# Nanobody design against an ASCH domain-containing protein

This site on an ASCH domain-containing protein from Hyphomicrobiales posed a problem of mixed chemistry. Hydrophobic side chains lay among acidic and basic ones, so a binder had to cover nonpolar surface without leaving charges buried and unpaired. All structures and outcomes here were computed predictions, untested by experiment.

Target sequence: MTAIIPTRGLIVREPWVSLLLSGEKTWELRGSRTARRGKTALIGSGTGTVLGEADLIDVVGPLSRADIGVSVDRHRVVRDWKTEAMPYANTYAWVFERPSRYPIARPYAHPPGAVIWVKL

Starting nanobody: EVQLLESGGGEVQPGGSLRLSCAASGFTFSKAGLSWYRQAPGKQREWVSTILISGFILYAESVKGRFTISRDNAKNTLYLQMSSLRAEDTAVYYCAAKELSWGSTGAITYWGQGTLVTVKP

In silico complex, binder last:
């Protein structure tokens, strides 16, 4: 039996990466779709480390302002969604399940210019 | 006054089907996110399915392929078509609606009183 090993890491800022790793946040809001699915390493922005992993199972969108506003329990971004600007021209939820924080954060070599995805 | 009234529950044999309805009033139905939840005896209430305002549909893994959520905005009614029912689907089923509230950073959630579905062993 071959274990699934994350070959890609997603860069996420605090507090969002910790909320994903705890399972309190299941929707990561992004400005584009992705075709990637499966086991994804979660990298804390600016940390130089992989903090853990989760399964990317779906991408939902583009979401309307109202959809986002009624989904705060999923994405955990608290703002006045009736009035404030959308974070992206097209907003998508990248849906994560089965988070697992590593007991010890793992260093990785950050490629110059990587801002979203890291090949691991 | 907001009301959510579930109906359609009952007893069914394993493998059977039921259609639940949730009649809504007192809020702008077409501008609400709508969900079904269920609670089996002795267990926490669990999410079953959601239909978003724009029409995107989400299912819990345990019901995918067996349950179909839909909404009829003209009749202010939310539906759950349940098929291939199993004993573990036995629960009180609740509808819920989420509506954005002016002057707050969250949505107000309204709950129905529930309808019992019993799948015989």
């Amino acid at each position: 039996m071959t274990a699934i090993i994350p070959t890609r890491g997603l860069i996420v800022r605090e507090p969002w990466v910790s909320l994903l790793l705890s399972g309190e946040k299941t929707w990561e809001l992004r400005g584009s779709r992705t075709a990637r699915r499966g086991k994804t390493a979660l990298i804390g922005s600016g940390t130089g480390t992989v903090l853990g992993e989760a399964d990317l199972i779906d991408v939902v969108g583009p979401l309307s302002r109202a959809d986002i506003g009624v989904s705060v329990d999923r994405h955990r971004v608290v703002r006045d969604w009736k009035t404030e600007a959308m974070p992206y021209a097209n907003t998508y939820a990248w849906v994560f399940e089965r988070p697992s924080r590593y007991p010890i954060a793992r260093p990785y070599a950050h490629p110059p210019g990587a801002v979203i995805w890291v090949k691991l | 006054e907001v009301q959510l009234l579930e109906s359609g529950g009952g007893e069914v044999q394993p493998g059977g089907s039921l259609r639940l309805s949730c009649a809504a009033s007192g809020f702008t139905f077409s501008k609400a996110g709508l969900s079904w939840y269920r609670q089996a005896p002795g267990k926490q209430r669990e999410w079953v399915s959601t239909i978003l305002i724009s029409g995107f549909i989400l299912y819990a893994e345990s019901v995918k392929g067996r349950f179909t959520i839909s909404r009829d905005n003209a009749k202010n009614t939310l539906y759950l078509q349940m098929s291939s029912l199993r004993a573990e689907d036995t629960a009180v089923y609740y509808c819920a609606a989420k509506e954005l509230s002016w002057g707050s950073t969250g949505a107000i959630t309204y709950w129905g009183q529930g309808t019992l579905v019993t799948v015989k062993p």

Numbering runs sequentially along each chain, not by an antibody scheme. Initially, the binder's CDR2 gathered around target D67, while its T50 hydrogen-bonded to target R74. CDR3 covered target V70 and the loop around K82. Each mutant was made from the running best, beginning with the starting nanobody.

## CDR2 and the tip of CDR3

Replacing F with T at position 56 and T with Y at position 105 left predicted binding about the same, and neither change was kept. Threonine only grazed the target where phenylalanine had rested on V60 and G61, although binder L58 gained contact with V60. Tyrosine met the same target residues as its predecessor, V78 and R79.

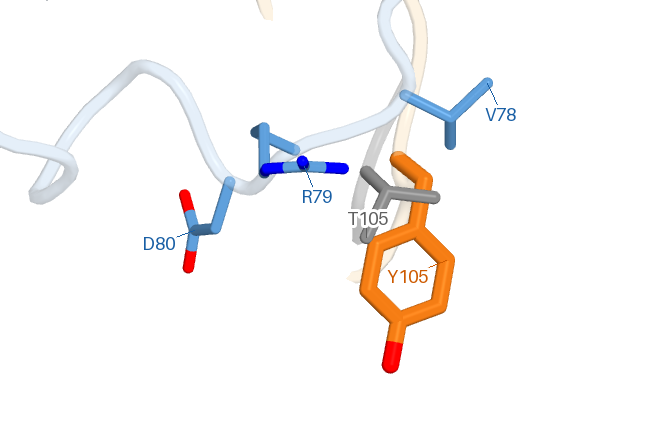
T to Y at position 105, with the old side chain gray, the new one orange and target V78, R79 and D80 blue. In every panel, a dashed line is a polar contact in that particular model; the description keeps to bonds found in a majority of the models.

The mutant with I to L at position 53 and L to D at position 58 was predicted to bind far worse and was dropped. It could not be placed reliably on the target. Binder I53 had lain against target A66 and V70, and binder L58 against target W27. Putting a carboxylate beside that aromatic ring was a plausible cost, but this pair did not separate the two effects.

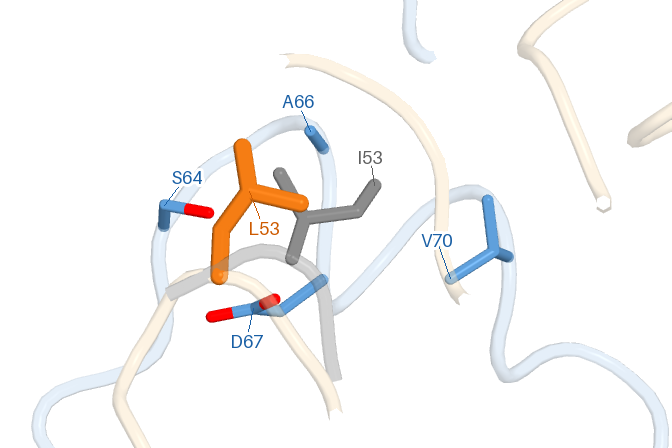
I to L at position 53, near target A66, D67 and V70.

With F to L at position 56, the modelled interface improved, giving a new running best. The side chain's contacts moved from target V60 and G61 to G61 and L63, and binder L58 took up V60. CDR3 also adjusted, gaining contacts with target R65 and A66 while loosening at R79 and K82. Leucine may have fitted this nonpolar patch more easily than a rigid ring, while covering more of it than threonine.

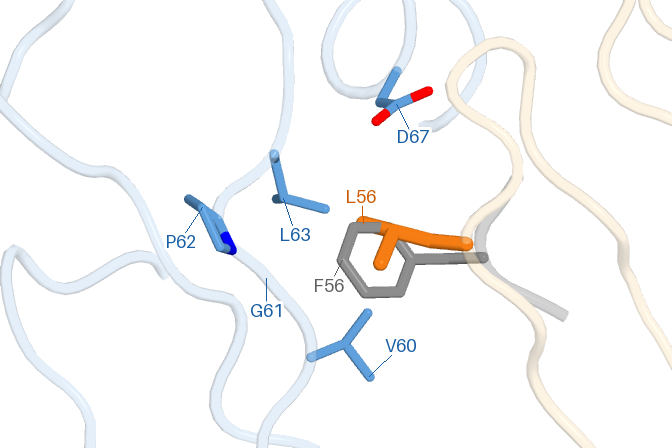
F to L at position 56, near target V60, G61 and L63.

Combining I to L at position 53 with S to R at position 104 made no appreciable difference by the score, so the running best stood. Leucine preserved the packing on target A66 and V70 and the backbone hydrogen bond to D67, which pointed toward aspartate as the earlier problem. Where serine had skimmed target V78 and R79, arginine lay against both, bonded to the V78 backbone and formed a salt bridge with E84. Contacts lost elsewhere, with target L63 and W81, may have offset these gains.

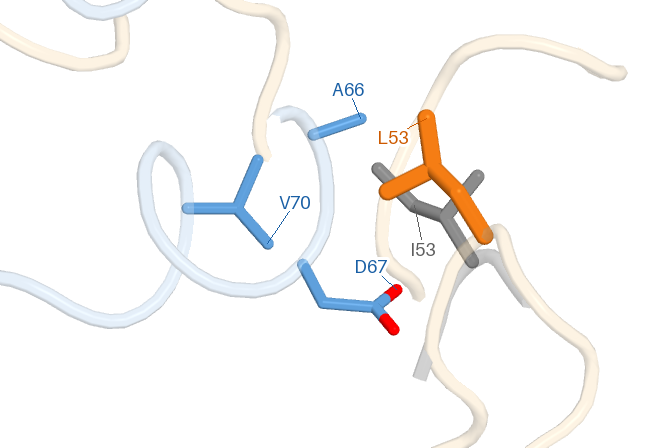
I to L at position 53, beside target A66, D67 and V70.

Together, S to K at position 54 and A to E at position 107 were predicted to diminish binding sharply and were discarded. No dependable pose emerged. Serine had hydrogen-bonded to target D67 through both backbone and side chain, and alanine had sat against target V70. Either site may have lacked room for a long, charged residue, even though lysine complemented the charge of D67.

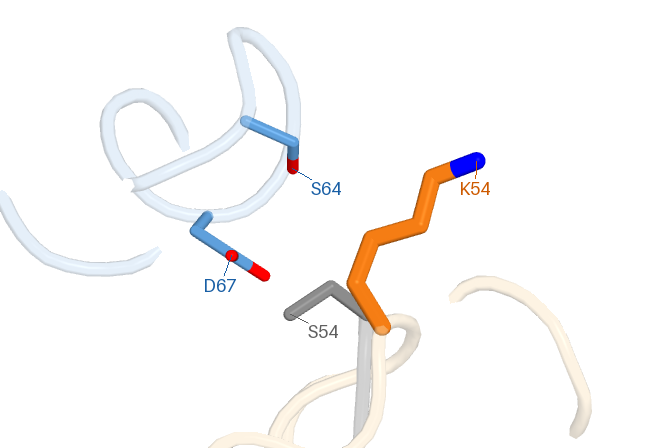
S to K at position 54, overlaid on the earlier pose near target S64 and D67.

A mutant carrying W to D at position 102 and A to V at position 107 was superior by the score and became the running best. Tryptophan had touched target R65, W81 and K82, whereas aspartate only brushed K82. Valine exchanged alanine's packing on target V70 for light contact with G69 and V72. The pose shifted: binder L100 left target A66 and V70 for K82, which also gained a backbone hydrogen bond with binder S101. The benefit may have come from this reseating, and neither replacement could be credited alone.

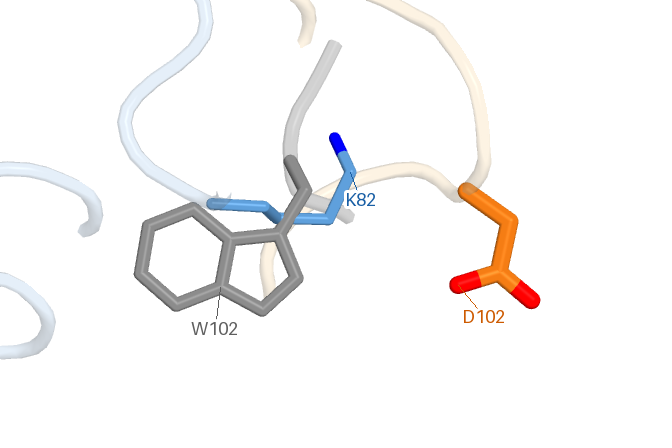
W to D at position 102 near target K82, with the old binder overlaid on the new pose.

## Around the target helix at D67

The modelled interface deteriorated with I to Y at position 53 and S to T at position 104, and both were rejected. Tyrosine retained target A66 and the backbone bond to D67 but lost V70. Binder positions 101 and 104 both lost their backbone bonds with target K82. A new salt bridge from binder D102 to that lysine apparently did not compensate.

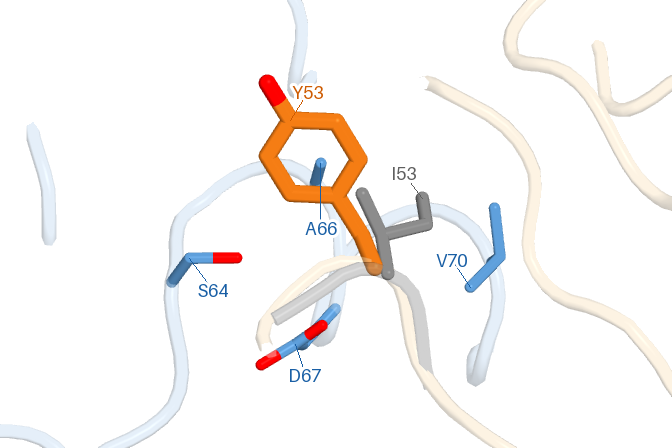
I to Y at position 53, near target A66, D67 and V70.

On its own, L to W at position 52 was far inferior by the score and was not kept. Leucine had rested against target D67, whereas the mutant had no trustworthy placement. The bulky indole probably disturbed the close approach that let neighbouring binder residues hydrogen-bond to that aspartate.

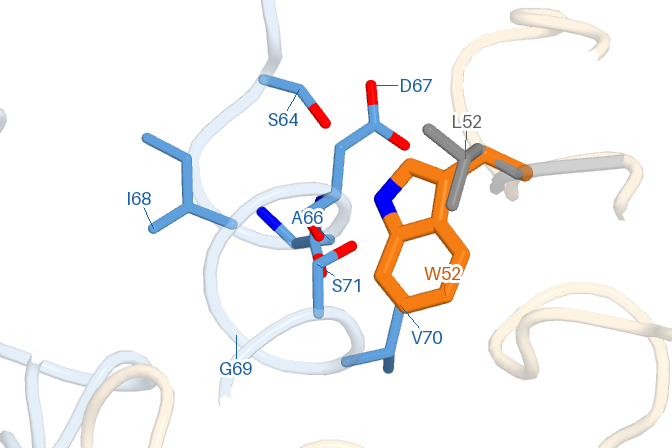
L to W at position 52, overlaid on the earlier pose near target D67, V70 and S71.

Pairing L to P at position 52 with I to V at position 53 was predicted to weaken binding greatly, leaving the running best unchanged. The original pair had covered target A66, D67 and V70, but the new pose was too uncertain to interpret. Proline may have distorted the CDR2 backbone, and the shorter valine may have reduced packing.

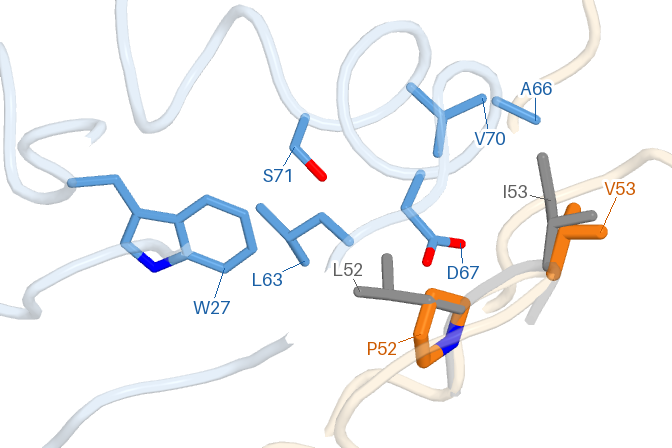
L to P at position 52 and I to V at position 53, overlaid on the earlier pose near target A66, D67 and V70.

## The W27 and V60 patch, the helix and the K82 loop

Predicted binding held level after L to M at position 34 and L to I at position 58, so neither was carried forward. Position 34, in CDR1, had no consistent target contact with either side chain. Isoleucine kept leucine's contacts with target W27 and V60 and added V95, suggesting that this patch accepted either aliphatic shape.

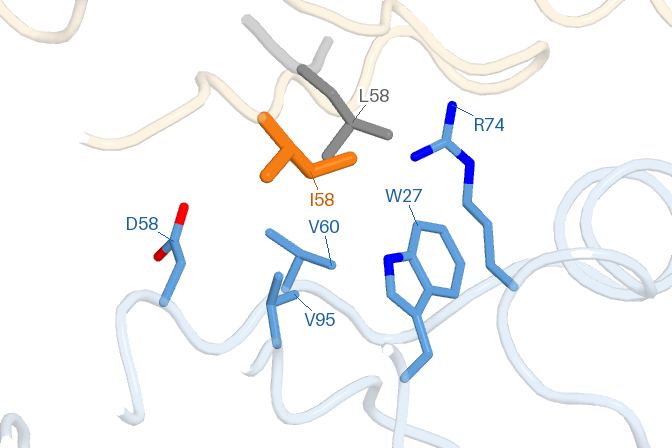
L to I at position 58, near target W27, V60 and V95.

The mutant with L to D at position 58 and S to Y at position 101 was predicted to bind worse and was set aside. The new aspartate kept target V60 and formed a salt bridge with R74, but it lost W27 and approached the target's own D58. Binder T50 lost its hydrogen bond to target R74, and positions 101 and 104 lost their backbone bonds with target K82. Charge repulsion and the missing bonds could both have contributed.

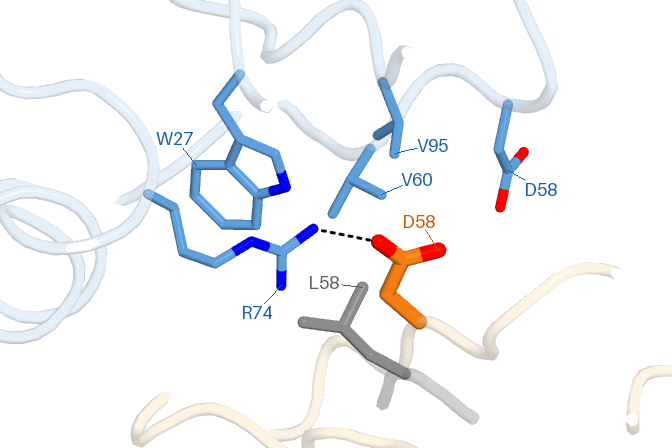
L to D at position 58, near target W27, D58, V60 and R74.

Changing L to Y at position 52 and S to Q at position 104 made the modelled interface deteriorate severely, and the mutant was dropped. Leucine's packing on target D67 and serine's backbone bond with target K82 gave way to an unresolved pose. Since position 104 had earlier accommodated arginine, the aromatic ring at 52 was the likelier cause, although the pose had shifted since then.

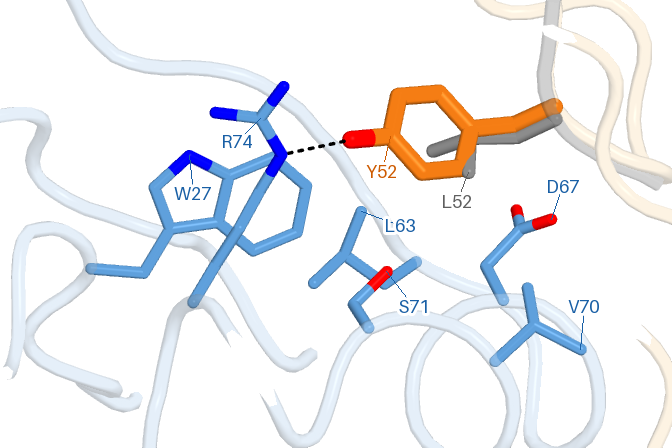
L to Y at position 52, near target W27, D67, S71 and R74.

The replacement of G with Y at position 103 was neutral by the score and was not adopted. Glycine had made only glancing contact with target K82, and tyrosine found no steady partner. Its ring probably remained outside the interface.

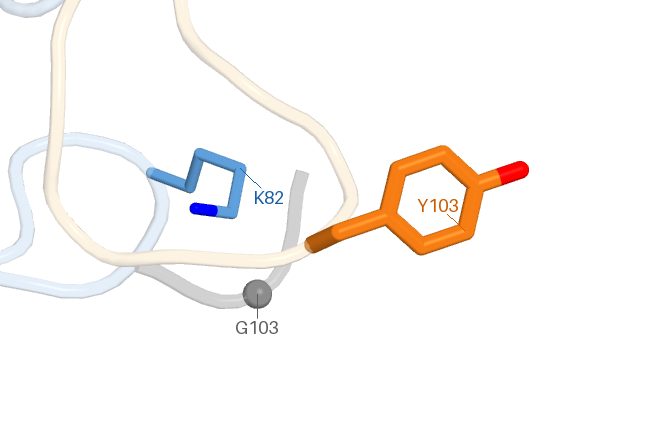
G to Y at position 103, near target K82.

With L to W at position 52 and S to D at position 101, the nanobody was predicted to bind far worse, so the running best remained. Here tryptophan could be placed: it touched target W27 and R74 as well as D67, and hydrogen-bonded to S71. Aspartate preserved the backbone bond with target K82, while binder L56 lost target L63. These contacts did not explain so large a decline, but it matched the result for tryptophan alone.

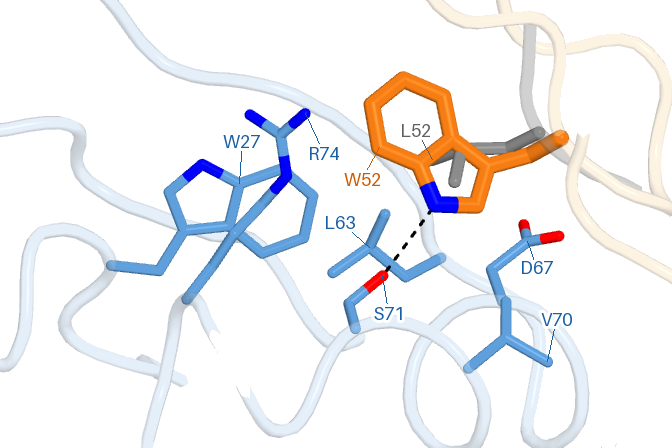
L to W at position 52, near target W27, D67, S71 and R74.

The combination of L to I at position 56 and E to R at position 99 was predicted to boost binding and became the running best. Isoleucine rested on target V60 in place of G61 and L63. Position 99 only grazed target V70 before and after. A better fit at 56 or a longer-range effect of the charge reversal was possible, but the contacts did not settle the cause.

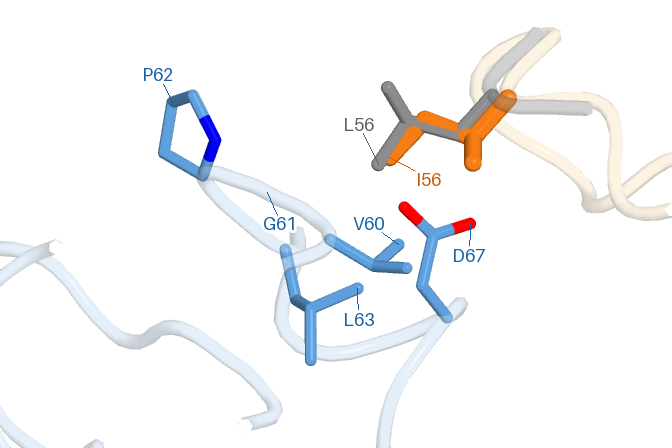
L to I at position 56, near target V60, G61 and L63.

## The interface as a whole

That mutant was the best design overall, far superior to the start by the score and with a confidently predicted interface. It carried F to I at position 56, E to R at position 99, W to D at position 102 and A to V at position 107.

Final nanobody: EVQLLESGGGEVQPGGSLRLSCAASGFTFSKAGLSWYRQAPGKQREWVSTILISGIILYAESVKGRFTISRDNAKNTLYLQMSSLRAEDTAVYYCAAKRLSDGSTGVITYWGQGTLVTVKP

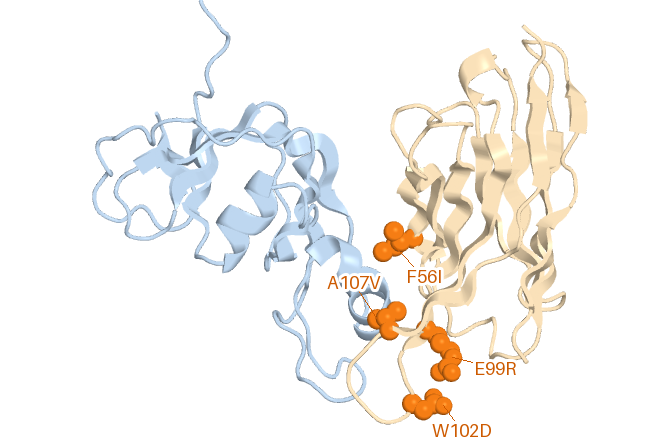
The final complex, with the target pale blue, the binder pale orange and side chains that differ from the start as orange spheres.

The predictions favored preserving binder L52, I53 and S54 around target D67: leucine at 52, an aliphatic residue at 53 to cover target A66 and V70, and a small hydrogen-bonding side chain at 54. Leucine or isoleucine suited binder positions 56 and 58, over the target's W27 and V60 patch. Binder W47 and T50, never varied, engaged target R74.

In CDR3, the favored arrangement had L100 against target G69, W81 and K82, with S101 and S104 making backbone hydrogen bonds with K82. Binder T105 rested on target R79 and D80, and binder V107 on target V72.

The predictions argued against aromatic residues or proline at 52, aspartate at 58, tyrosine at 53, and long charged residues at 54 and 107, although only tryptophan at 52 was tested alone. Added contacts and salt bridges did not by themselves improve predicted binding.